Side-chain substitutions at the interface between an antibody Fv and a bacterial cupin domain protein

The surface that the antibody Fv covered on its target, a bacterial cupin domain protein, was formed mainly of strands and loops and carried a mixture of charged, polar and nonpolar side chains. All structures and outcomes described here were computed rather than measured.

Target sequence: MNTNVLKDIPYADDKMGKRKVVDTDDILIMQIALKPGQAVPDHNANSNVHLLIIEGTITANLDGTENTLEKGSLTPVAYKTPMQIKNKTDTPATFLVLKTPNPAKMS

Starting Fv: VH: EVQLVQSGAEVKKPGSSVKVSCKASGGTFSDMTISWVRQAPGQGLEWMGVIITFLDYPDYAQKFQGRVTITADESTSTAYMELSSLRSEDTAVYYCARVENSRGNVWIDYWGQGTLVTVSS VL: NFMLTQPHSVSESPGKTVTISCTRSSGSITSRSVQWYQQRPGSAPTTVIYRNNNRPSGVPDRFSGSIDSSSNSASLTISGLKTEDEADYYCQSNEPGTNALVFGGGTKLTVL

In silico complex, binder last:
Amino acid sequence: MNTNVLKDIPYADDKMGKRKVVDTDDILIMQIALKPGQAVPDHNANSNVHLLIIEGTITANLDGTENTLEKGSLTPVAYKTPMQIKNKTDTPATFLVLKTPNPAKMS
Amino acid sequence: EVQLVQSGAEVKKPGSSVKVSCKASGGTFSDMTISWVRQAPGQGLEWMGVIITFLDYPDYAQKFQGRVTITADESTSTAYMELSSLRSEDTAVYYCARVENSRGNVWIDYWGQGTLVTVSS
Amino acid sequence: NFMLTQPHSVSESPGKTVTISCTRSSGSITSRSVQWYQQRPGSAPTTVIYRNNNRPSGVPDRFSGSIDSSSNSASLTISGLKTEDEADYYCQSNEPGTNALVFGGGTKLTVL
């Protein structure tokens, strides 16, 4: 299945938007879509993660360190890192969460 | 205010399975993290596992790995815990609980009312 | 992994103050926050302290939590004891990097 992550981006009004892009044993790819002011619920990275920003700008606090992630940035996040991710801007933002391996295969 | 309402008490035979439901209201279910905790008669609290609903990804205590399945249904705002291969020592009250995470600190802010599961030998 | 150890029971008279300890076996008590739950007989637990010393809405201010890094322990203090405080009390923390909850063994509080 071919997915164009720039089309039909799953923004939602009442919660963060999300869709599953790839779901295999070796990799899980999720797309997250945040309208202005929306956030991902706080959680710890459940695999080794890379955040790839497709559109807009995301603020990510990774284990206490705040990062401003712009379009095109690719940011590694180690397994078990506490994450706080928010769109603090006035424009929509979407990004990919690349998890290797699939969290279902972590220990 | 979040509320967690669990399914009713169950009586089961050894070797069978039980599936306990936990319906959430008063919040956005897709943002919730739901833990399952059990308590055998006269005993303390025992963590069984958790599901982070928006990740649709469960994590289990090692003791229950292979016997427990935790799922979430966003369309009905309901989490489920299924425990298979029941034994008499699985007789307990099973609680679901909404868990908060703030900077890696994890705690329960809302508890379900509990579901008594009795496994008769 | 670590364990949280609580006394099995404590007792004290109405109007007095009681302190329930929660000692962490390995790693620092300060690495993750400590929570306290109250469970009255026949009831589900309720949260009385979270993030070391915060009270949820509706919990009286006579309930307080504290951390003592030198003894690697947390404490729940209940002042002005009332008979309604008679319950089991559990401390809880979490394994860093996970949502795995670690509970203490529980303490039965008797108010004489």

Residues were numbered sequentially along each chain, not by an antibody convention. Each trial was made on, and compared with, the best design so far, termed the template.

In the first trial, light P96Y tightened the predicted hold of the binder on the target. The proline, in CDR-L3, had made no steady contact, whereas the tyrosine hydrogen-bonded to target D63 and lay against D63 and P82. Tyrosine probably suited this patch by offering a hydroxyl to the carboxylate and a flat face to the proline ring. The substitution was carried forward.

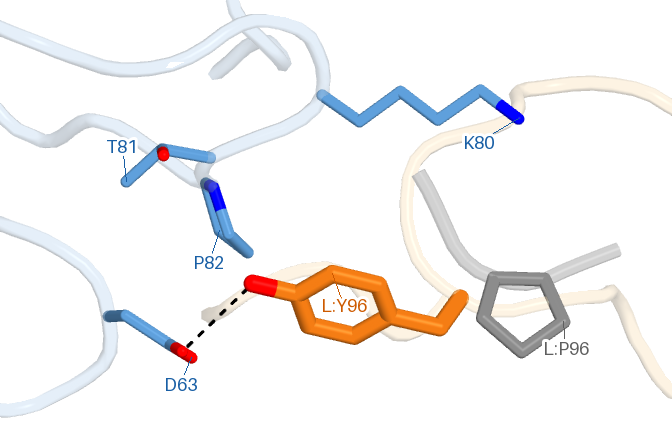
Light P96Y near target D63, K80, T81 and P82, with the old side chain in gray, the new one in orange and the target residues in blue. These views use one predicted model apiece and draw its polar contacts as dashes; the description keeps to bonds found in a majority of the models.

Judged against the template, heavy N101R in CDR-H3 greatly diminished predicted binding. The asparagine had rested against target D42. The arginine formed a salt bridge with D42, hydrogen-bonded to its backbone and reached H43, while the backbone of heavy R103 also bonded to D42. These added contacts did not explain the loss, and the asparagine was retained.

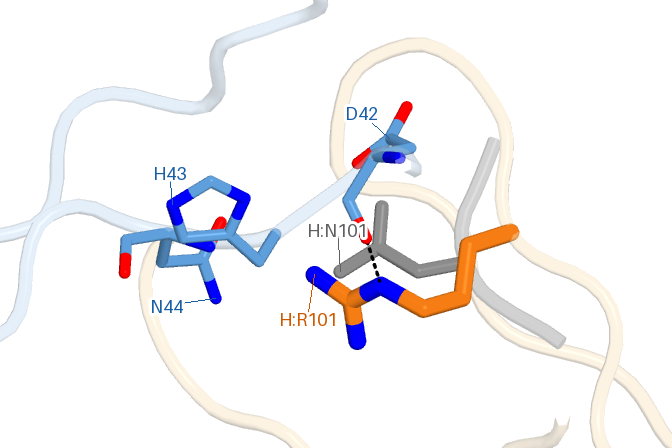
Heavy N101R beside target D42, H43 and N44.

Heavy Y57H in CDR-H2 likely left complex formation about as favorable as before. The tyrosine had lain against target N46 and P103, and the smaller histidine met A104 instead. This part of the site apparently accepted either ring, and the template was unchanged.

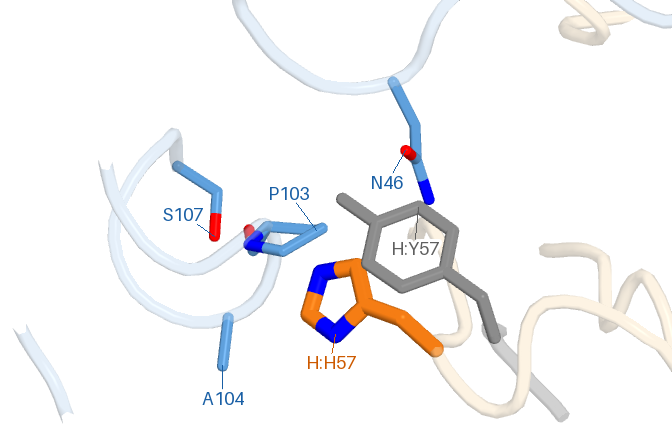
Heavy Y57H with target N46, P103, A104 and S107.

Following heavy F54M in CDR-H2, the modelled complex was far less stable. The phenylalanine had nestled among target M16, V40, P41 and H43. Methionine kept M16, P41 and a backbone hydrogen bond to K18, and reached K15, but gave up V40 and H43. Heavy D31 also lost contact with target P41, although light N99 gained a hydrogen bond to target N44. A flexible chain seemed a poor replacement for the ring, and it was not kept.

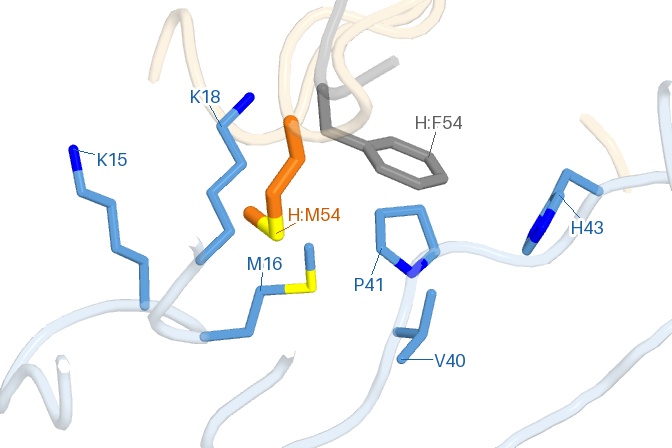
Heavy F54M among target K15, M16, K18, V40, P41 and H43.

With heavy T53L in CDR-H2 and heavy S102H in CDR-H3, the computed hold on the target tightened. Position 53 only grazed target K18 before and after, while the histidine kept the serine's marginal contact with target D42 and added another with Q84. Such faint contacts did not explain the gain, and neither substitution could be credited alone. Both entered the template.

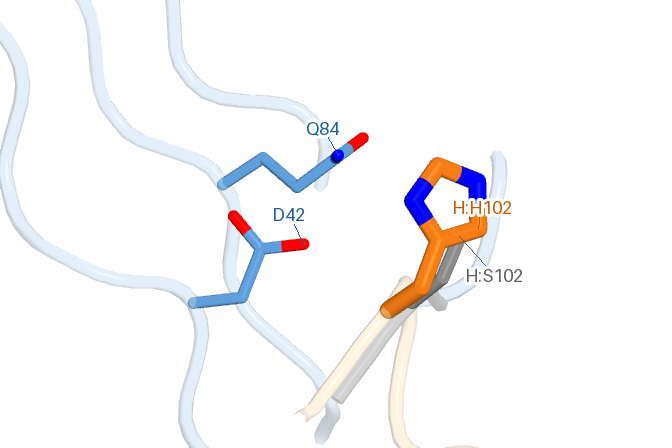
Heavy S102H near target D42 and Q84.

Relative to this template, heavy N101S with light Y96V conferred much weaker predicted binding. The serine exchanged packing against target D42 for a hydrogen bond to its backbone, and the short valine lost the tyrosine's contacts with target D63 and P82. The first trial suggested that losing the tyrosine contributed, although the serine's share was unknown. The pair was set aside.

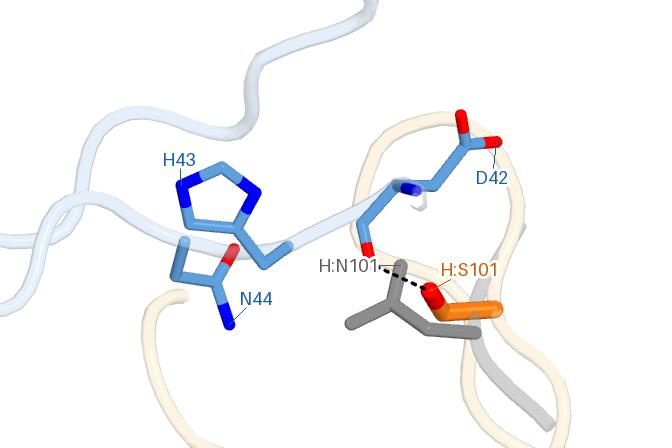
Heavy N101S beside target D42, H43 and N44.

Heavy Y57N combined with heavy G104R likely disfavored complex formation strongly. In the template, Y57 had met target N46 and P103, and G104 in CDR-H3 had brushed target N44 and P82. The variant could not be placed reliably on the target, so its contacts were unknown. Arginine may have lacked room where glycine had fitted, but the lost ring could also have mattered. Neither substitution was kept.

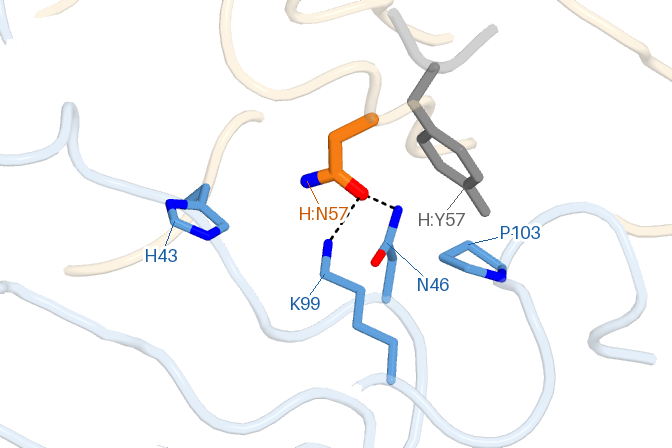
Heavy Y57N with target H43, N46, K99 and P103.

After heavy L55H in CDR-H2, the complex was predicted to be less stable. Like the leucine, the histidine lay against target H43, and it added a hydrogen bond to target N46, which heavy Y57 no longer touched. The new bond may not have repaid the cost of removing a polar ring from water. Leucine was retained.

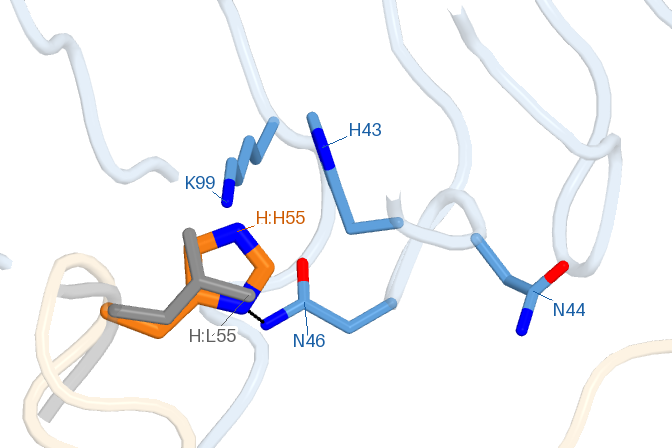
Heavy L55H near target H43, N44, N46 and K99.

With heavy S30Y in CDR-H1, the predicted hold was essentially unchanged. The serine's hydrogen bond to target K15 gave way to packing against K15 and K18. Elsewhere, heavy E74 in the framework gained a salt bridge with target K15, and heavy Y57 lost contact with target P103. These changes appeared to cancel, and the template kept its serine.

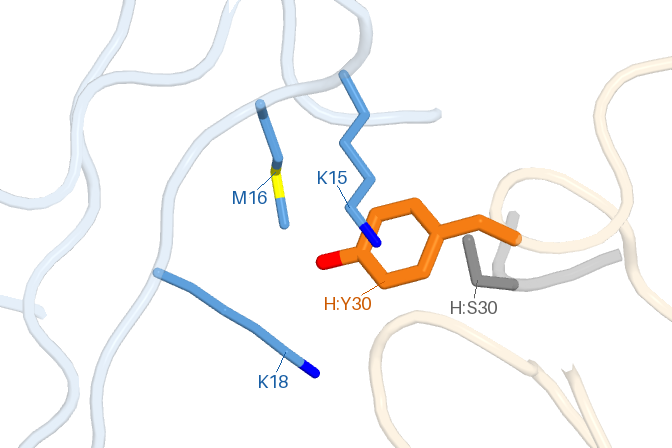
Heavy S30Y beside target K15, M16 and K18.

Compared with the template, heavy N101Y with light T98S improved predicted binding. The tyrosine preserved the asparagine's contact with target D42 and extended to H43, while light position 98 in CDR-L3 stayed at the fringe of target N44. The broader aromatic contact was a plausible cause, but the substitutions were not tested separately, and arginine had also reached H43 without benefit. Both were carried forward.

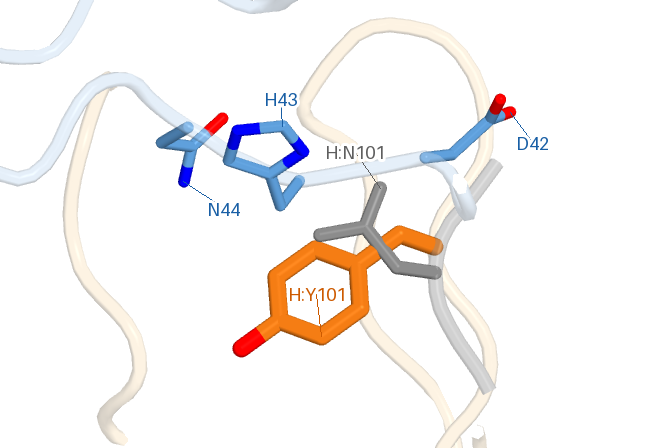
Heavy N101Y beside target D42, H43 and N44.

Heavy D31E together with light G97S was expected to disfavor complex formation greatly. In CDR-H1, the glutamate kept the aspartate's contact with target P41 and added a hydrogen bond to the backbone of M16. In CDR-L3, the serine pressed against target K80, where glycine had only skimmed K80 and N44. The contacts offered no clear cause, although the loop may have needed the backbone freedom of glycine. The pair was not adopted.

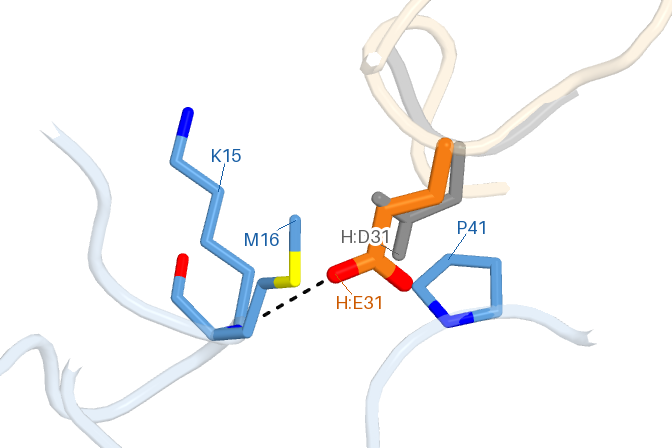
Heavy D31E near target K15, M16 and P41.

Following heavy F54Y, the computed complex was much less stable. The tyrosine touched target M16 and P41 but lost the phenylalanine's contact with H43 and its backbone hydrogen bond to K18. The changes spread across the interface: heavy D31 left target P41, heavy Y57 shifted from target N46 to A104, and light S98 and N99 gained hydrogen bonds to target N44. The added hydroxyl apparently kept the ring from seating as before, and phenylalanine was retained.

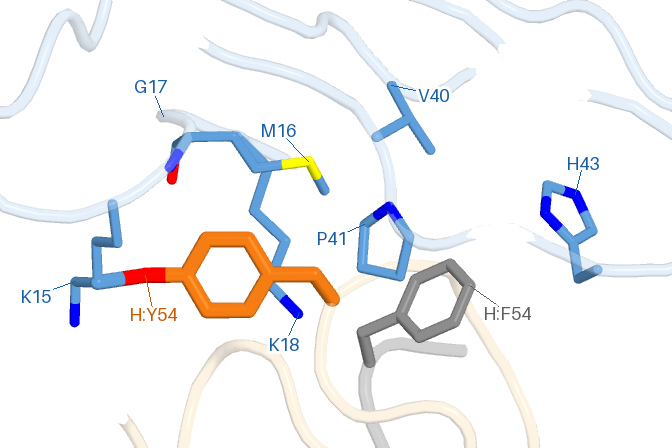
Heavy F54Y among target M16, K18, V40, P41 and H43.

With heavy F54I and heavy Y101K, the modelled hold loosened sharply. The isoleucine met target M16 and P41 and kept the backbone bond to K18, and the lysine stayed against target D42, but both positions lost H43. Each substitution echoed an earlier loss, one removing the ring at 54 and the other placing a positive charge at 101, though their shares could not be separated. The template stood.

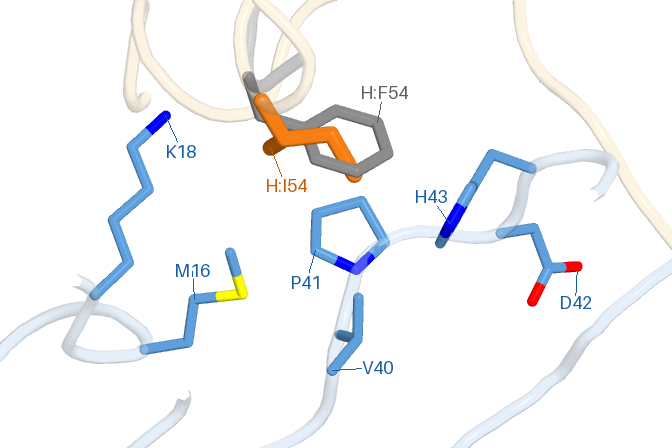
Heavy F54I among target M16, K18, V40, P41, D42 and H43.

Against the same template, heavy G104V with light G97S greatly reduced predicted binding. Both glycines had lain just within reach of target N44, with the heavy one also near P82 and the light one near K80. No dependable bound arrangement emerged for the variant. Added side chains may have crowded the interface or distorted the loops, and both glycines were kept.

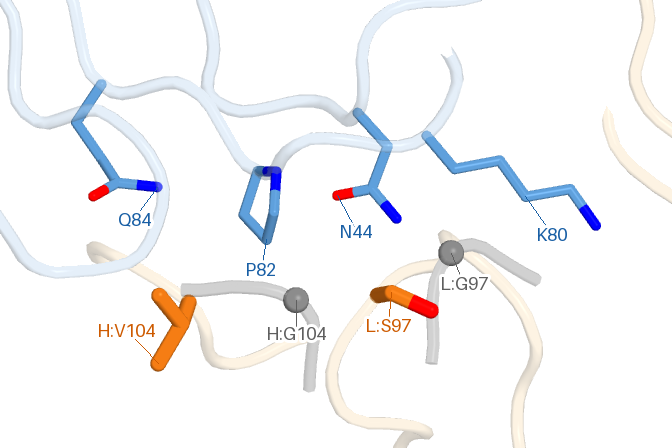
Light G97S and heavy G104V with target N44, K80, P82 and Q84.

Heavy D31L likely favored complex formation. The leucine kept the aspartate's contact with target P41 and added one with K15. A nonpolar side chain probably matched the proline ring and the hydrocarbon stem of the lysine better than a carboxylate had. The substitution was carried forward.

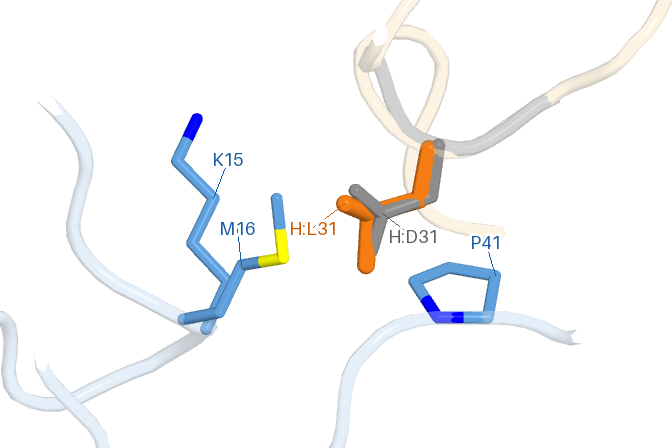
Heavy D31L near target K15, M16 and P41.

The best design of the series thus combined heavy D31L, T53L, N101Y and S102H with light P96Y and T98S. It was predicted to bind far better than the starting Fv, and its interface was modelled with confidence.

Final Fv: VH: EVQLVQSGAEVKKPGSSVKVSCKASGGTFSLMTISWVRQAPGQGLEWMGVIILFLDYPDYAQKFQGRVTITADESTSTAYMELSSLRSEDTAVYYCARVEYHRGNVWIDYWGQGTLVTVSS VL: NFMLTQPHSVSESPGKTVTISCTRSSGSITSRSVQWYQQRPGSAPTTVIYRNNNRPSGVPDRFSGSIDSSSNSASLTISGLKTEDEADYYCQSNEYGSNALVFGGGTKLTVL

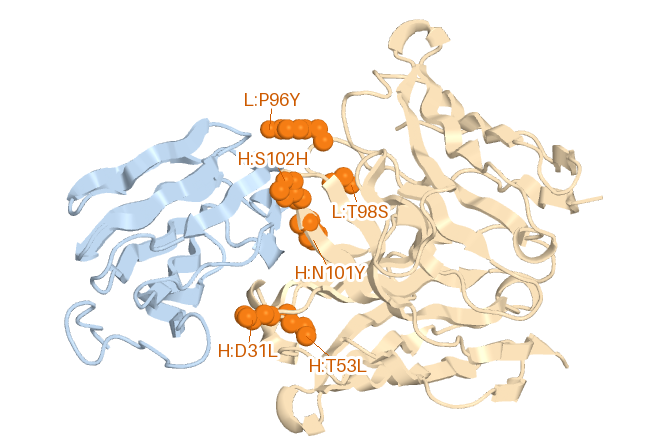
The whole final complex, with the target in pale blue, the binder in pale orange and the side chains that differ from the start as orange spheres.

Overall, the predictions favored aromatic and nonpolar side chains around target V40 to H43. Heavy F54 lay against target M16, V40, P41 and H43, with its backbone bonded to K18. It was supported by heavy L31 on target K15 and P41, heavy L55 on H43 and heavy Y101 on D42 and H43. A second patch, target D63 and P82, favored tyrosine at light 96. Heavy 30 was more tolerant, accepting serine or tyrosine, as was heavy 57, accepting tyrosine or histidine.

The predictions argued against replacing heavy F54, even with tyrosine, against histidine at heavy 55 and against a positive charge at heavy 101. They also favored keeping glycine at heavy 104 and light 97, although that evidence came only from paired substitutions. Extra hydrogen bonds or salt bridges did not by themselves signal better predicted binding on this surface.